# Designing a minibinder for a putative pterin-4-alpha-carbinolamine dehydratase

The target is a putative pterin-4-alpha-carbinolamine dehydratase. Its site combines an exposed beta strand with a neighboring helix, and acidic side chains surround its hydrophobic patches.

Target sequence: MNTLNNQPCEACRADAPEVSEQEKESLFPQIPEWIQVEEDGVEKLQRHFSFRNFEQALAFTNQVGQLAEREGHHPAILTEYGKVTVTWWTHKINGLHRNDFICAAKTDTLLDQ

Starting binder, 85 residues: DKTTYTLYASGLTEKEAKKLIKRFRKQLKKLKLKGKFRNKDEKVVFEGDFDIIITLKPSGKDSRYRLRIRSKDEEILLEFMKLIR

Co-folded model of the target and the binder:
């Protein structure tokens, strides 16, 4: 079975169903550092990344931005001194799509560079 | 209207699950939290006024378990997340 970080993002229709609770049980173990956040009924994936200073946090932010452009899918990125918070969700469906898990997994691979 | 934070984990052996239950109970006491701990087949039992809800259920395969931790407070969730590692 291919890991999430090796899969391309899929086209997402506006009427695509959100990932089910059953699907989450197989998807979340592949991104164990990520949590689900639910705000006003919208489910999102979130991870906090720690760095030594703002320069390193900003550099990581730019890497996430480049990933988002390559995948054609975009997160929220909050950059603070020594910390970057990345949040993935699919606006078109107001919730979680498989693409969010794919992009979360790819975000994690940025730490290996 | 409130933000909810949830952690999912799976593939736990029975031994791992028992060890985690013990660590979670200790952490609840250490942090003086109102927590609900449940070990139920196929069901998540949810009560409205707890600081944290921890659900552990069989995954339906050979003594494997799945874990869900839910809280309205992210810092509480992250403290329990640390215990899984």
């Amino acid at each position: 079975m291919n890991t999430l970080n090796n899969q391309p993002c899929e086209a997402c229709r506006a009427d695509a169903p959100e990932v089910s609770e059953q699907e989450k049980e197989s998807l979340f173990p592949q991104i164990p550092e990520w949590i689900q956040v639910e705000e006003d009924g919208v489910e999102k994936l979130q991870r906090h990344f720690s760095f030594r200073n703002f320069e390193q946090a900003l550099a990581f932010t730019n890497q996430v931005g480049q990933l988002a452009e390559r995948e054609g899918h975009h997160p929220a990125i909050l950059t603070e001194y020594g910390k970057v918070t990345v949040t993935w969700w699919t606006h078109k469906i107001n919730g979680l799509h498989r693409n969010d898990f794919i992009c979360a997994a790819k975000t994690d691979t940025l730490l290996d560079q | 209207d409130k933000t909810t934070y949830t952690l999912y984990a799976s593939g736990l052996t029975e031994k791992e699950a028992k060890k985690l239950i013990k660590r979670f109970r200790k952490q609840l006491k250490k942090l003086k939290l109102k927590g609900k701990f449940r070990n139920k087949d196929e069901k998540v039992v949810f009560e409205g006024d707890f600081d944290i809800i921890i659900t552990l259920k069989p995954s339906g395969k050979d003594s494997r378990y799945r874990l869900r931790i839910r809280s309205k407070d992210e810092e509480i969730l992250l403290e329990f997340m640390k215990l899984i590692r």

The binder's first strand pairs with the target's backbone at Gln36 and Glu38, while its second helix lies across target Ile35. All structures and outcomes here come from computational prediction, with nothing measured experimentally. Replacements are always in the binder, and each trial starts from, and is compared with, the best design so far.

## Trial 1: aspartate 1 to lysine, tyrosine 5 to phenylalanine, tyrosine 8 to glycine

Asp1 has no lasting contact. On the first strand, Tyr5 rests against target Ile35 and Val37, while Tyr8 meets target Lys24, Phe28 and Gln36 and hydrogen-bonds to Glu21. How does the variant fare?

Result: It ranks far lower, with no reliable binding pose. Losing the Tyr8 ring probably matters most, since phenylalanine preserves the ring at position 5.

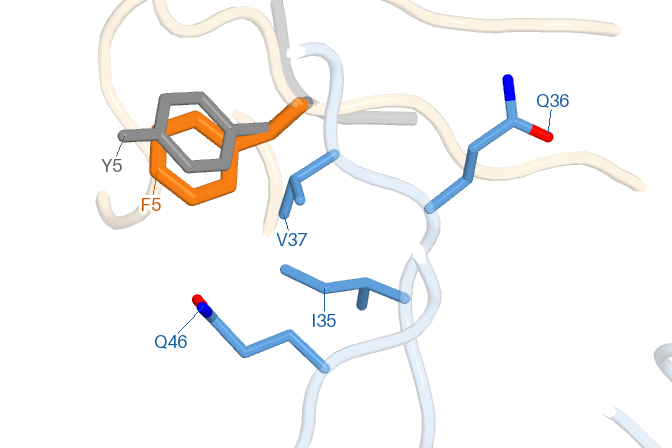
Tyrosine 5 (gray, old) to phenylalanine (orange, new), beside target Ile35 and Val37 (blue). These views use one predicted model apiece and draw its polar contacts as dashes; only those that persist from model to model count as bonds in the text.

## Trial 2: tyrosine 8 to tryptophan, leucine 77 to isoleucine

Tyr8 lies against the target helix, and Leu77, on the binder's second helix, touches target Ile35. What does reshaping both do?

Result: The rank is about level, and neither replacement is kept. Trp8 covers target Glu21, Lys24, Glu25 and Phe28 and hydrogen-bonds to Gln36, suggesting room for a larger ring. Ile77 only grazes target Ile35.

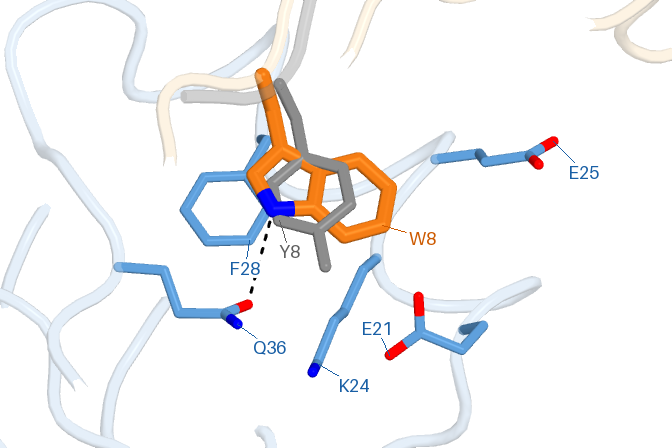
Tyrosine 8 to tryptophan, with target Glu21, Phe28 and Gln36.

## Trial 3: serine 10 to leucine, arginine 66 to histidine, methionine 81 to leucine

Ser10 hydrogen-bonds to the backbone of target Glu25, whose side chain forms a salt bridge with binder Arg66, on the fifth strand. Met81, on the second helix, contacts target Glu33 and Ile35. What follows?

Result: The design ranks lower. Leu10 and His66 still reach target Glu25, but Leu81 leaves target Ile35. Methionine's longer, flexible chain may suit that patch better, though its effect is not isolated.

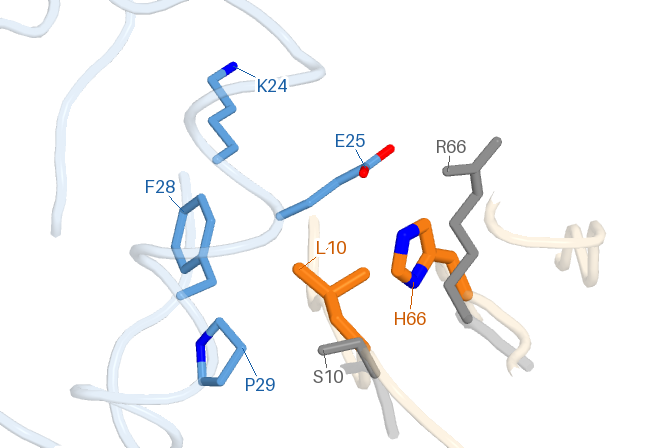
Serine 10 to leucine and arginine 66 to histidine, near target Glu25 and Pro29.

## Trial 4: leucine 7 to isoleucine, methionine 81 to leucine, arginine 85 to alanine

Leu7 brushes target Pro32, Trp34 and Ile35. Met81 sits on target Glu33 and Ile35, and the binder's terminal Arg85 pairs with that glutamate. Where does this variant rank?

Result: Far lower, and its placement is uncertain. Shortening Met81 while removing a salt bridge may loosen this whole side of the interface.

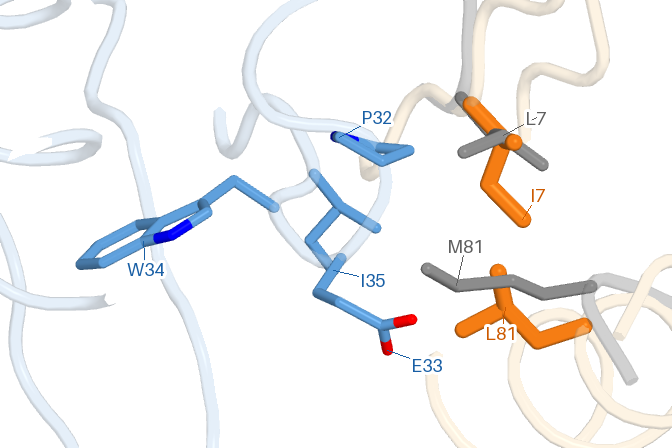
Methionine 81 to leucine and leucine 7 to isoleucine, overlaid on the earlier pose near target Glu33 and Ile35.

## Trial 5: lysine 2 to tyrosine, threonine 6 to tryptophan, tyrosine 8 to serine

Lys2 skims target Glu38, Thr6 pairs backbones with target Gln36, and Tyr8 leans on target Phe28. What comes of redistributing the rings?

Result: No dependable complex emerges, and the design ranks far lower. Aromatics elsewhere apparently cannot stand in for Tyr8, although bulky Trp6 could also interfere.

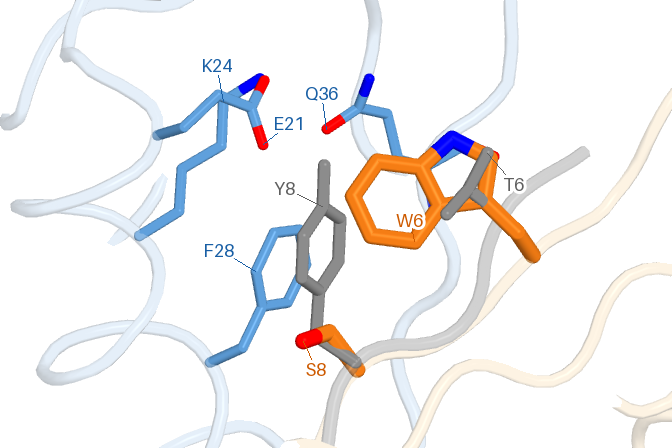
Tyrosine 8 to serine and threonine 6 to tryptophan, with target Phe28 and Gln36.

## Trial 6: threonine 4 to isoleucine, tyrosine 8 to lysine, arginine 85 to methionine

Thr4 pairs backbones with target Glu38, Tyr8 hydrogen-bonds to target Glu21, and Arg85 bridges to target Glu33. How does moving a positive charge play out?

Result: The variant ranks far lower and lacks a trustworthy pose. Lysine could complement the nearby glutamates, but probably cannot replace a ring's broad surface. Removing the Arg85 charge may contribute.

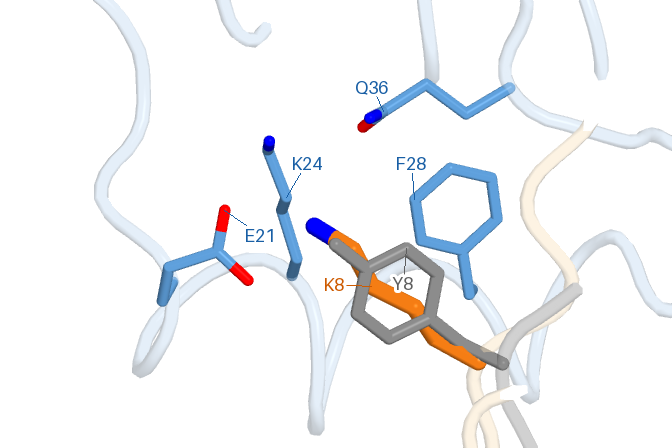
Tyrosine 8 to lysine, overlaid on the earlier pose near target Glu21 and Phe28.

## Trial 7: lysine 2 to valine, leucine 12 to tyrosine

Lys2, in the opening loop, hardly reaches target Glu38, and Leu12, on the first strand, has no stable target contact. What is their replacements' effect?

Result: This design ranks higher, and both are carried forward. Val2 and Tyr12 gain no contacts. Target Glu25 now touches binder Tyr8 but loses its salt bridge with binder Arg66. These contacts do not explain the gain.

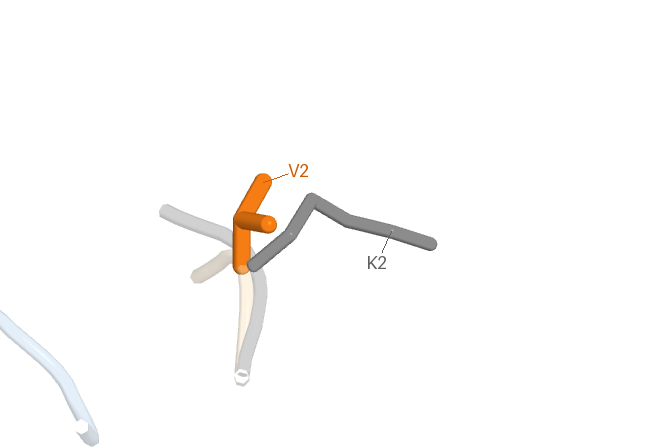
Lysine 2 to valine, with no target residue close enough to draw.

## Trial 8: tyrosine 5 to leucine, leucine 7 to tyrosine, methionine 81 to phenylalanine

All three surround target Ile35, Tyr5 and Met81 closely and Leu7 loosely. How does this cluster respond to new shapes?

Result: The rank is far lower, with no convincing pose. Two new rings may crowd the patch while Leu5 covers less of it, so hydrophobicity alone seems insufficient.

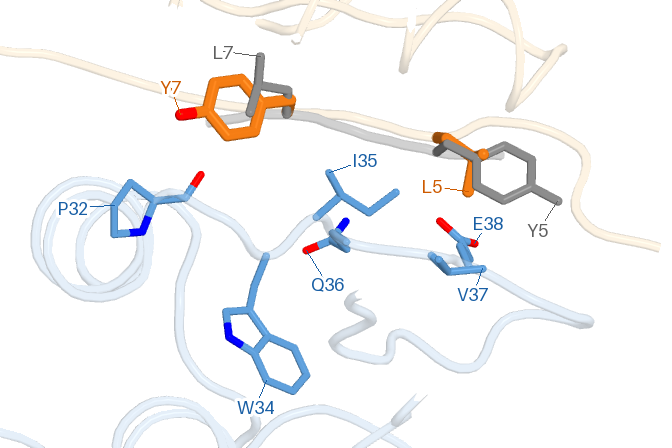
Tyrosine 5 to leucine and leucine 7 to tyrosine, overlaid on the earlier pose near target Ile35 and Val37.

## Trial 9: valine 2 to threonine, tyrosine 8 to glutamate, glutamate 74 to serine

Val2 grazes target Glu38, Tyr8 covers the target helix, and Glu74, on the binder's second helix, hydrogen-bonds to target His48. What happens?

Result: The binder cannot be placed reliably and ranks far lower. Glu8 removes the ring and would put negative charge beside target Glu21 and Glu25, a plausible double penalty. Ser74 may add to it.

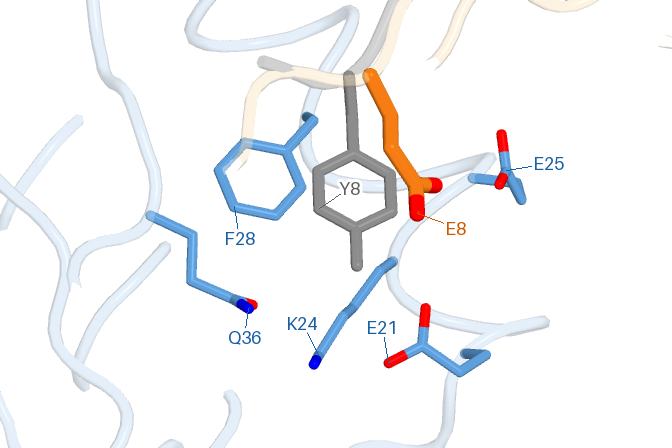
Tyrosine 8 to glutamate, overlaid on the earlier pose near target Glu21, Glu25 and Phe28.

## Trial 10: aspartate 1 to arginine, threonine 4 to asparagine

Asp1 is just within reach of target Asp40, and Thr4 pairs with target Glu38. Does the ranking move?

Result: Hardly at all, so neither is retained. Arg1 gains backbone hydrogen bonds to target Asp40, and Asn4 preserves the strand pairing, presumably because backbone bonds need no particular side chain.

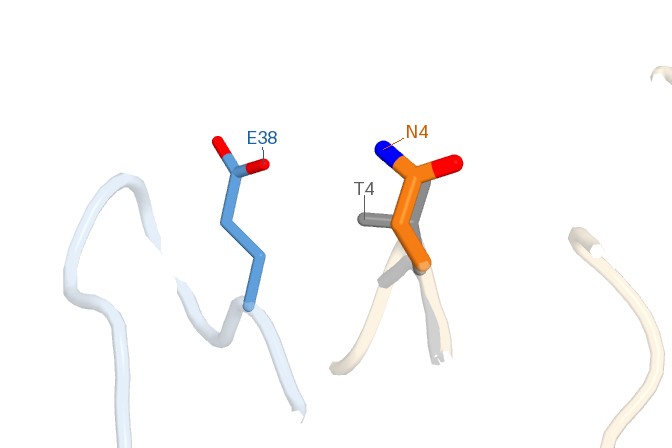
Threonine 4 to asparagine, beside target Glu38.

## Trial 11: serine 10 to glutamate, glutamate 74 to proline

Ser10 now lightly touches target Glu25 and Pro29, while Glu74 engages target His48. How does this pair fare?

Result: It ranks far lower, without a credible pose. Glu10 may repel target Glu25, and proline cannot supply the side-chain hydrogen bond to target His48.

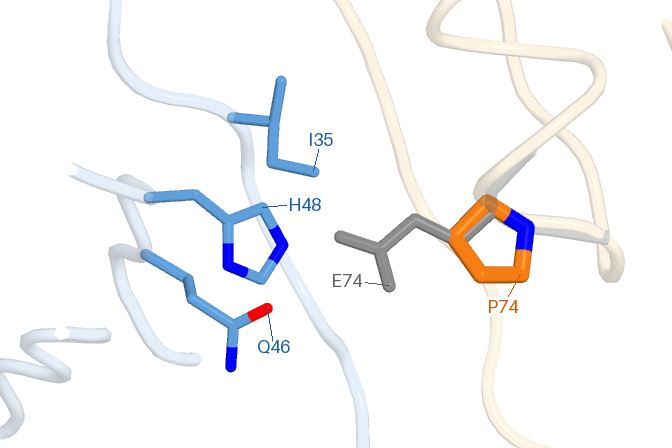
Glutamate 74 to proline, overlaid on the earlier pose near target Ile35 and His48.

## Trial 12: tyrosine 8 to valine, glutamate 74 to glutamine

Tyr8 spans target Glu21, Phe28 and Gln36, and Glu74 bonds to target His48. What do a compact hydrophobe and a neutral amide bring?

Result: A far lower rank and an uncertain pose. Valine is probably too short to span the ring's contacts, though neutralizing Glu74 could also matter.

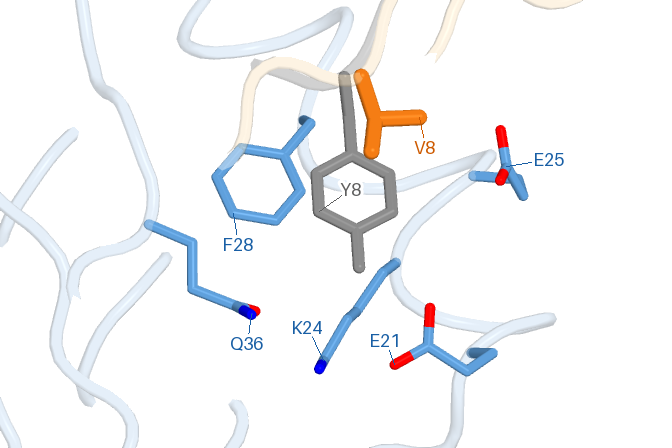
Tyrosine 8 to valine, overlaid on the earlier pose near target Lys24 and Phe28.

## Trial 13: aspartate 1 to serine, threonine 6 to serine

Asp1 skims target Asp40, and Thr6 pairs with target Gln36. What does trimming them do?

Result: The rank is essentially unchanged, and the variant is set aside. Both serines keep those contacts, suggesting that the Thr6 methyl group is dispensable.

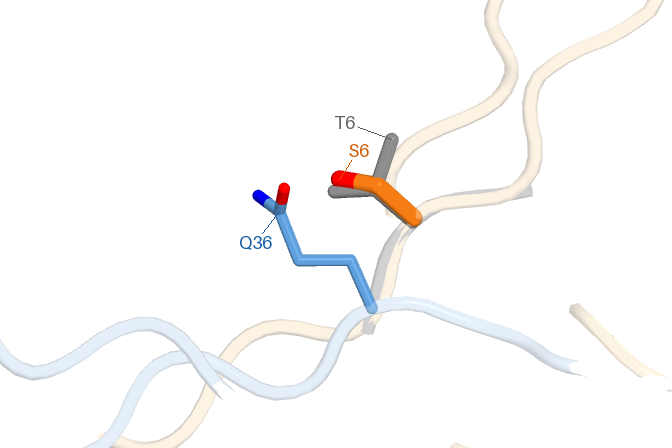
Threonine 6 to serine, beside target Gln36.

## Trial 14: threonine 4 to isoleucine, tyrosine 8 to phenylalanine, arginine 66 to glutamine

Thr4 pairs with target Glu38, Tyr8 hydrogen-bonds to target Glu21, and Arg66 rests on target Glu25. How does a less polar set compare?

Result: It ranks about the same and is not adopted. Ile4 and Gln66 maintain their contacts. Phe8 loses the hydrogen bond but still meets target Lys24, Phe28 and Gln36, implying that the ring matters more than the hydroxyl.

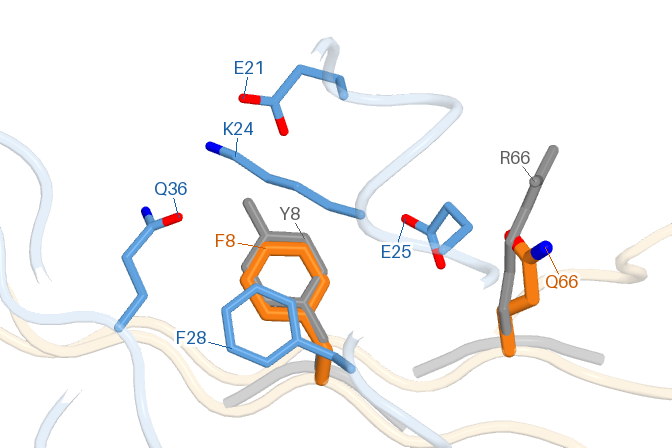
Tyrosine 8 to phenylalanine and arginine 66 to glutamine, with target Glu21, Glu25 and Phe28.

## Trial 15: tyrosine 8 to tryptophan, serine 10 to alanine

Tyr8 lies along the target helix, where Ser10 brushes target Glu25 and Pro29. Where does this combination land?

Result: Roughly level, so the best design so far stands. Trp8 again covers the helix and hydrogen-bonds to target Gln36. Ala10 keeps serine's light contacts, so a small side chain seems sufficient there.

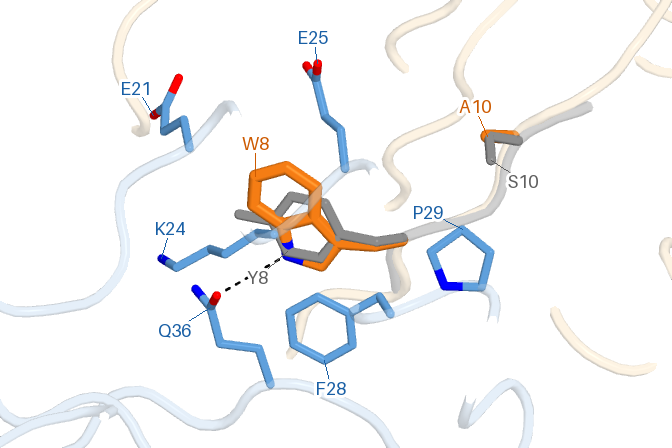
Tyrosine 8 to tryptophan and serine 10 to alanine, with target Phe28, Pro29 and Gln36.

## Trial 16: glutamate 74 to proline, methionine 81 to glutamine

Glu74 contacts target His48, and Met81 covers target Glu33 and Ile35. What follows from changing both helix positions?

Result: The variant ranks lower. Pro74 has no lasting contact, and Gln81 only skims its patch, probably because an amide suits target Ile35 poorly. A pose survives with Pro74, hinting that Glu10 contributed to the larger drop in trial 11.

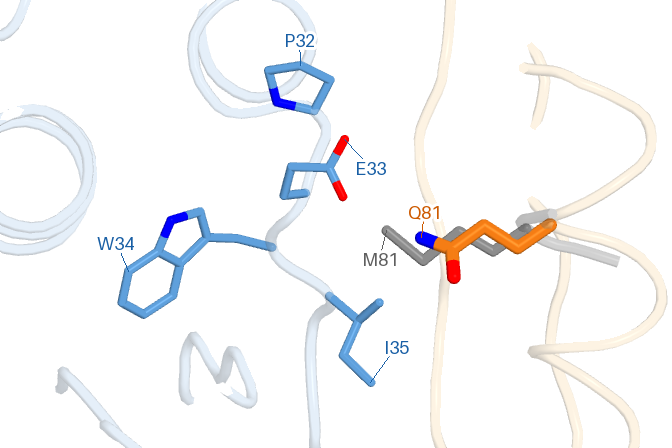
Methionine 81 to glutamine, near target Pro32, Glu33 and Ile35.

## Trial 17: tyrosine 8 to tryptophan, serine 10 to lysine, arginine 66 to valine

All three touch target Glu25, Ser10 only faintly. How does this rearrangement rank?

Result: It ranks lower. Trp8 covers the helix without its hydrogen bond to target Gln36, and Lys10 meets target Pro29. Val66 touches target Glu25, whose salt bridge shifts from binder Arg68 to binder Lys57. Tryptophan is tolerated in trials 2 and 15, so Lys10 or Val66 is the likelier cause.

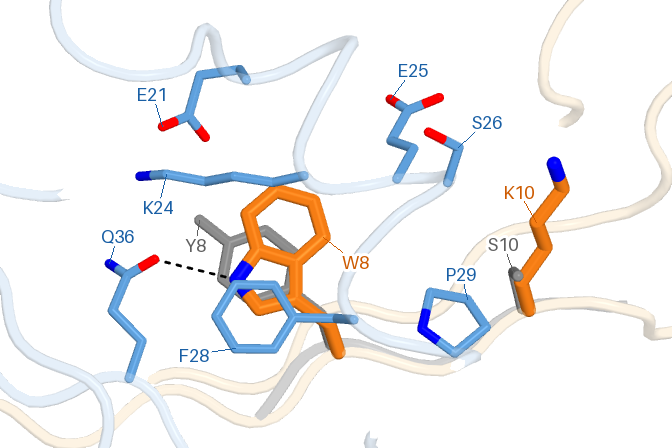
Tyrosine 8 to tryptophan and serine 10 to lysine, with target Glu25, Phe28 and Pro29.

## Trial 18: leucine 7 to alanine, tyrosine 8 to phenylalanine

Leu7 grazes target Ile35, and Tyr8 offers its hydroxyl to target Glu21. What does paring both back do?

Result: The rank holds about steady, and neither is kept. Ala7 still grazes target Ile35, and Phe8 retains target Lys24, Phe28 and Gln36. Leucine's bulk and tyrosine's hydroxyl both appear optional.

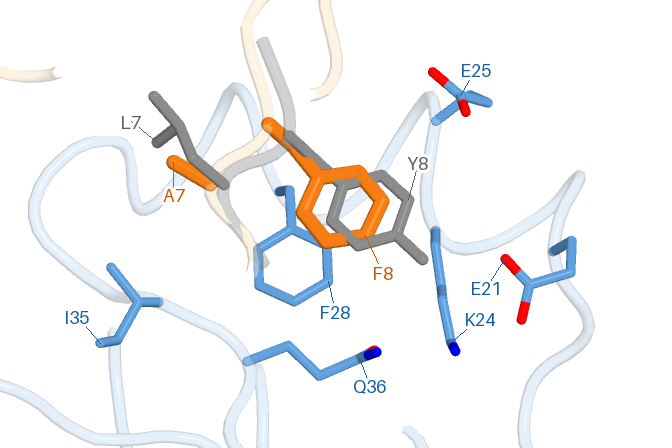
Tyrosine 8 to phenylalanine and leucine 7 to alanine, with target Phe28 and Ile35.

## Trial 19: threonine 6 to serine, arginine 66 to glycine, leucine 77 to isoleucine

Thr6 pairs with target Gln36, Arg66 leans on target Glu25, and Leu77 meets target Ile35. How do these replacements fare?

Result: The design ranks higher, and all three are kept. Ser6 and Ile77 preserve their contacts, while Gly66 makes no steady one. Target Glu25 gains hydrogen bonds from binder Ser10 and Ser59, losing contacts with binder Tyr8 and Arg68. Removing arginine's bulk may let the serines approach, but no single replacement can be credited.

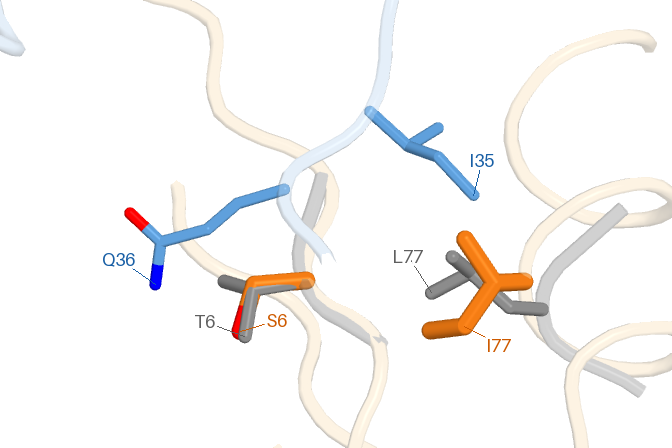
Threonine 6 to serine and leucine 77 to isoleucine, beside target Ile35 and Gln36.

## What this target wants from a binder

The best design overall comes from trial 19. It ranks higher than the start and carries Val2, Ser6, Tyr12, Gly66 and Ile77.

Final sequence: DVTTYSLYASGYTEKEAKKLIKRFRKQLKKLKLKGKFRNKDEKVVFEGDFDIIITLKPSGKDSRYGLRIRSKDEEIILEFMKLIR

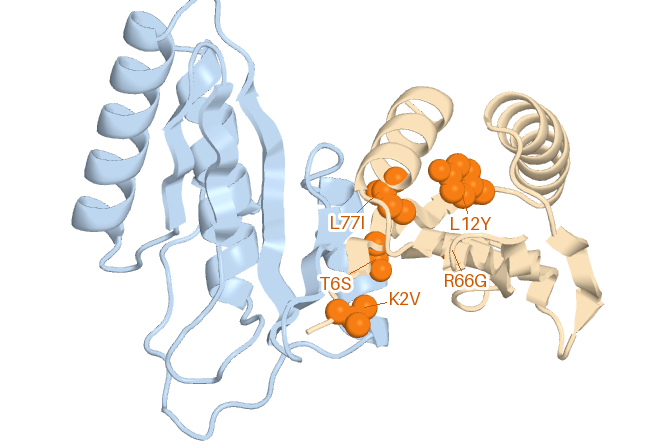
The final complex, with the target pale blue, the binder pale orange and side chains that differ from the start as orange spheres.

The predictions favor a binder strand whose backbone pairs with target Glu38 and Gln36 through positions 4 and 6, where some side-chain variety is tolerated. Position 8 calls for an aromatic ring against target Lys24 and Phe28. Tyrosine, phenylalanine and tryptophan all serve, whereas every variant lacking that ring ranks far lower, though each carries other replacements too.

Around target Ile35, the favored binder residues are Tyr5, leucine or isoleucine at 77, and the flexible Met81. At the rim, the best design pairs Glu74 with target His48, and binder Lys57, Arg68 and Arg85 with target Glu25, Glu21 and Glu33, respectively. Position 10 does best small, and position 66 needs no positive charge.

Judging from combined replacements, the predictions argue against losing the ring at 8, placing bulky or charged residues at 10, and replacing Tyr5, Glu74, Met81 or Arg85.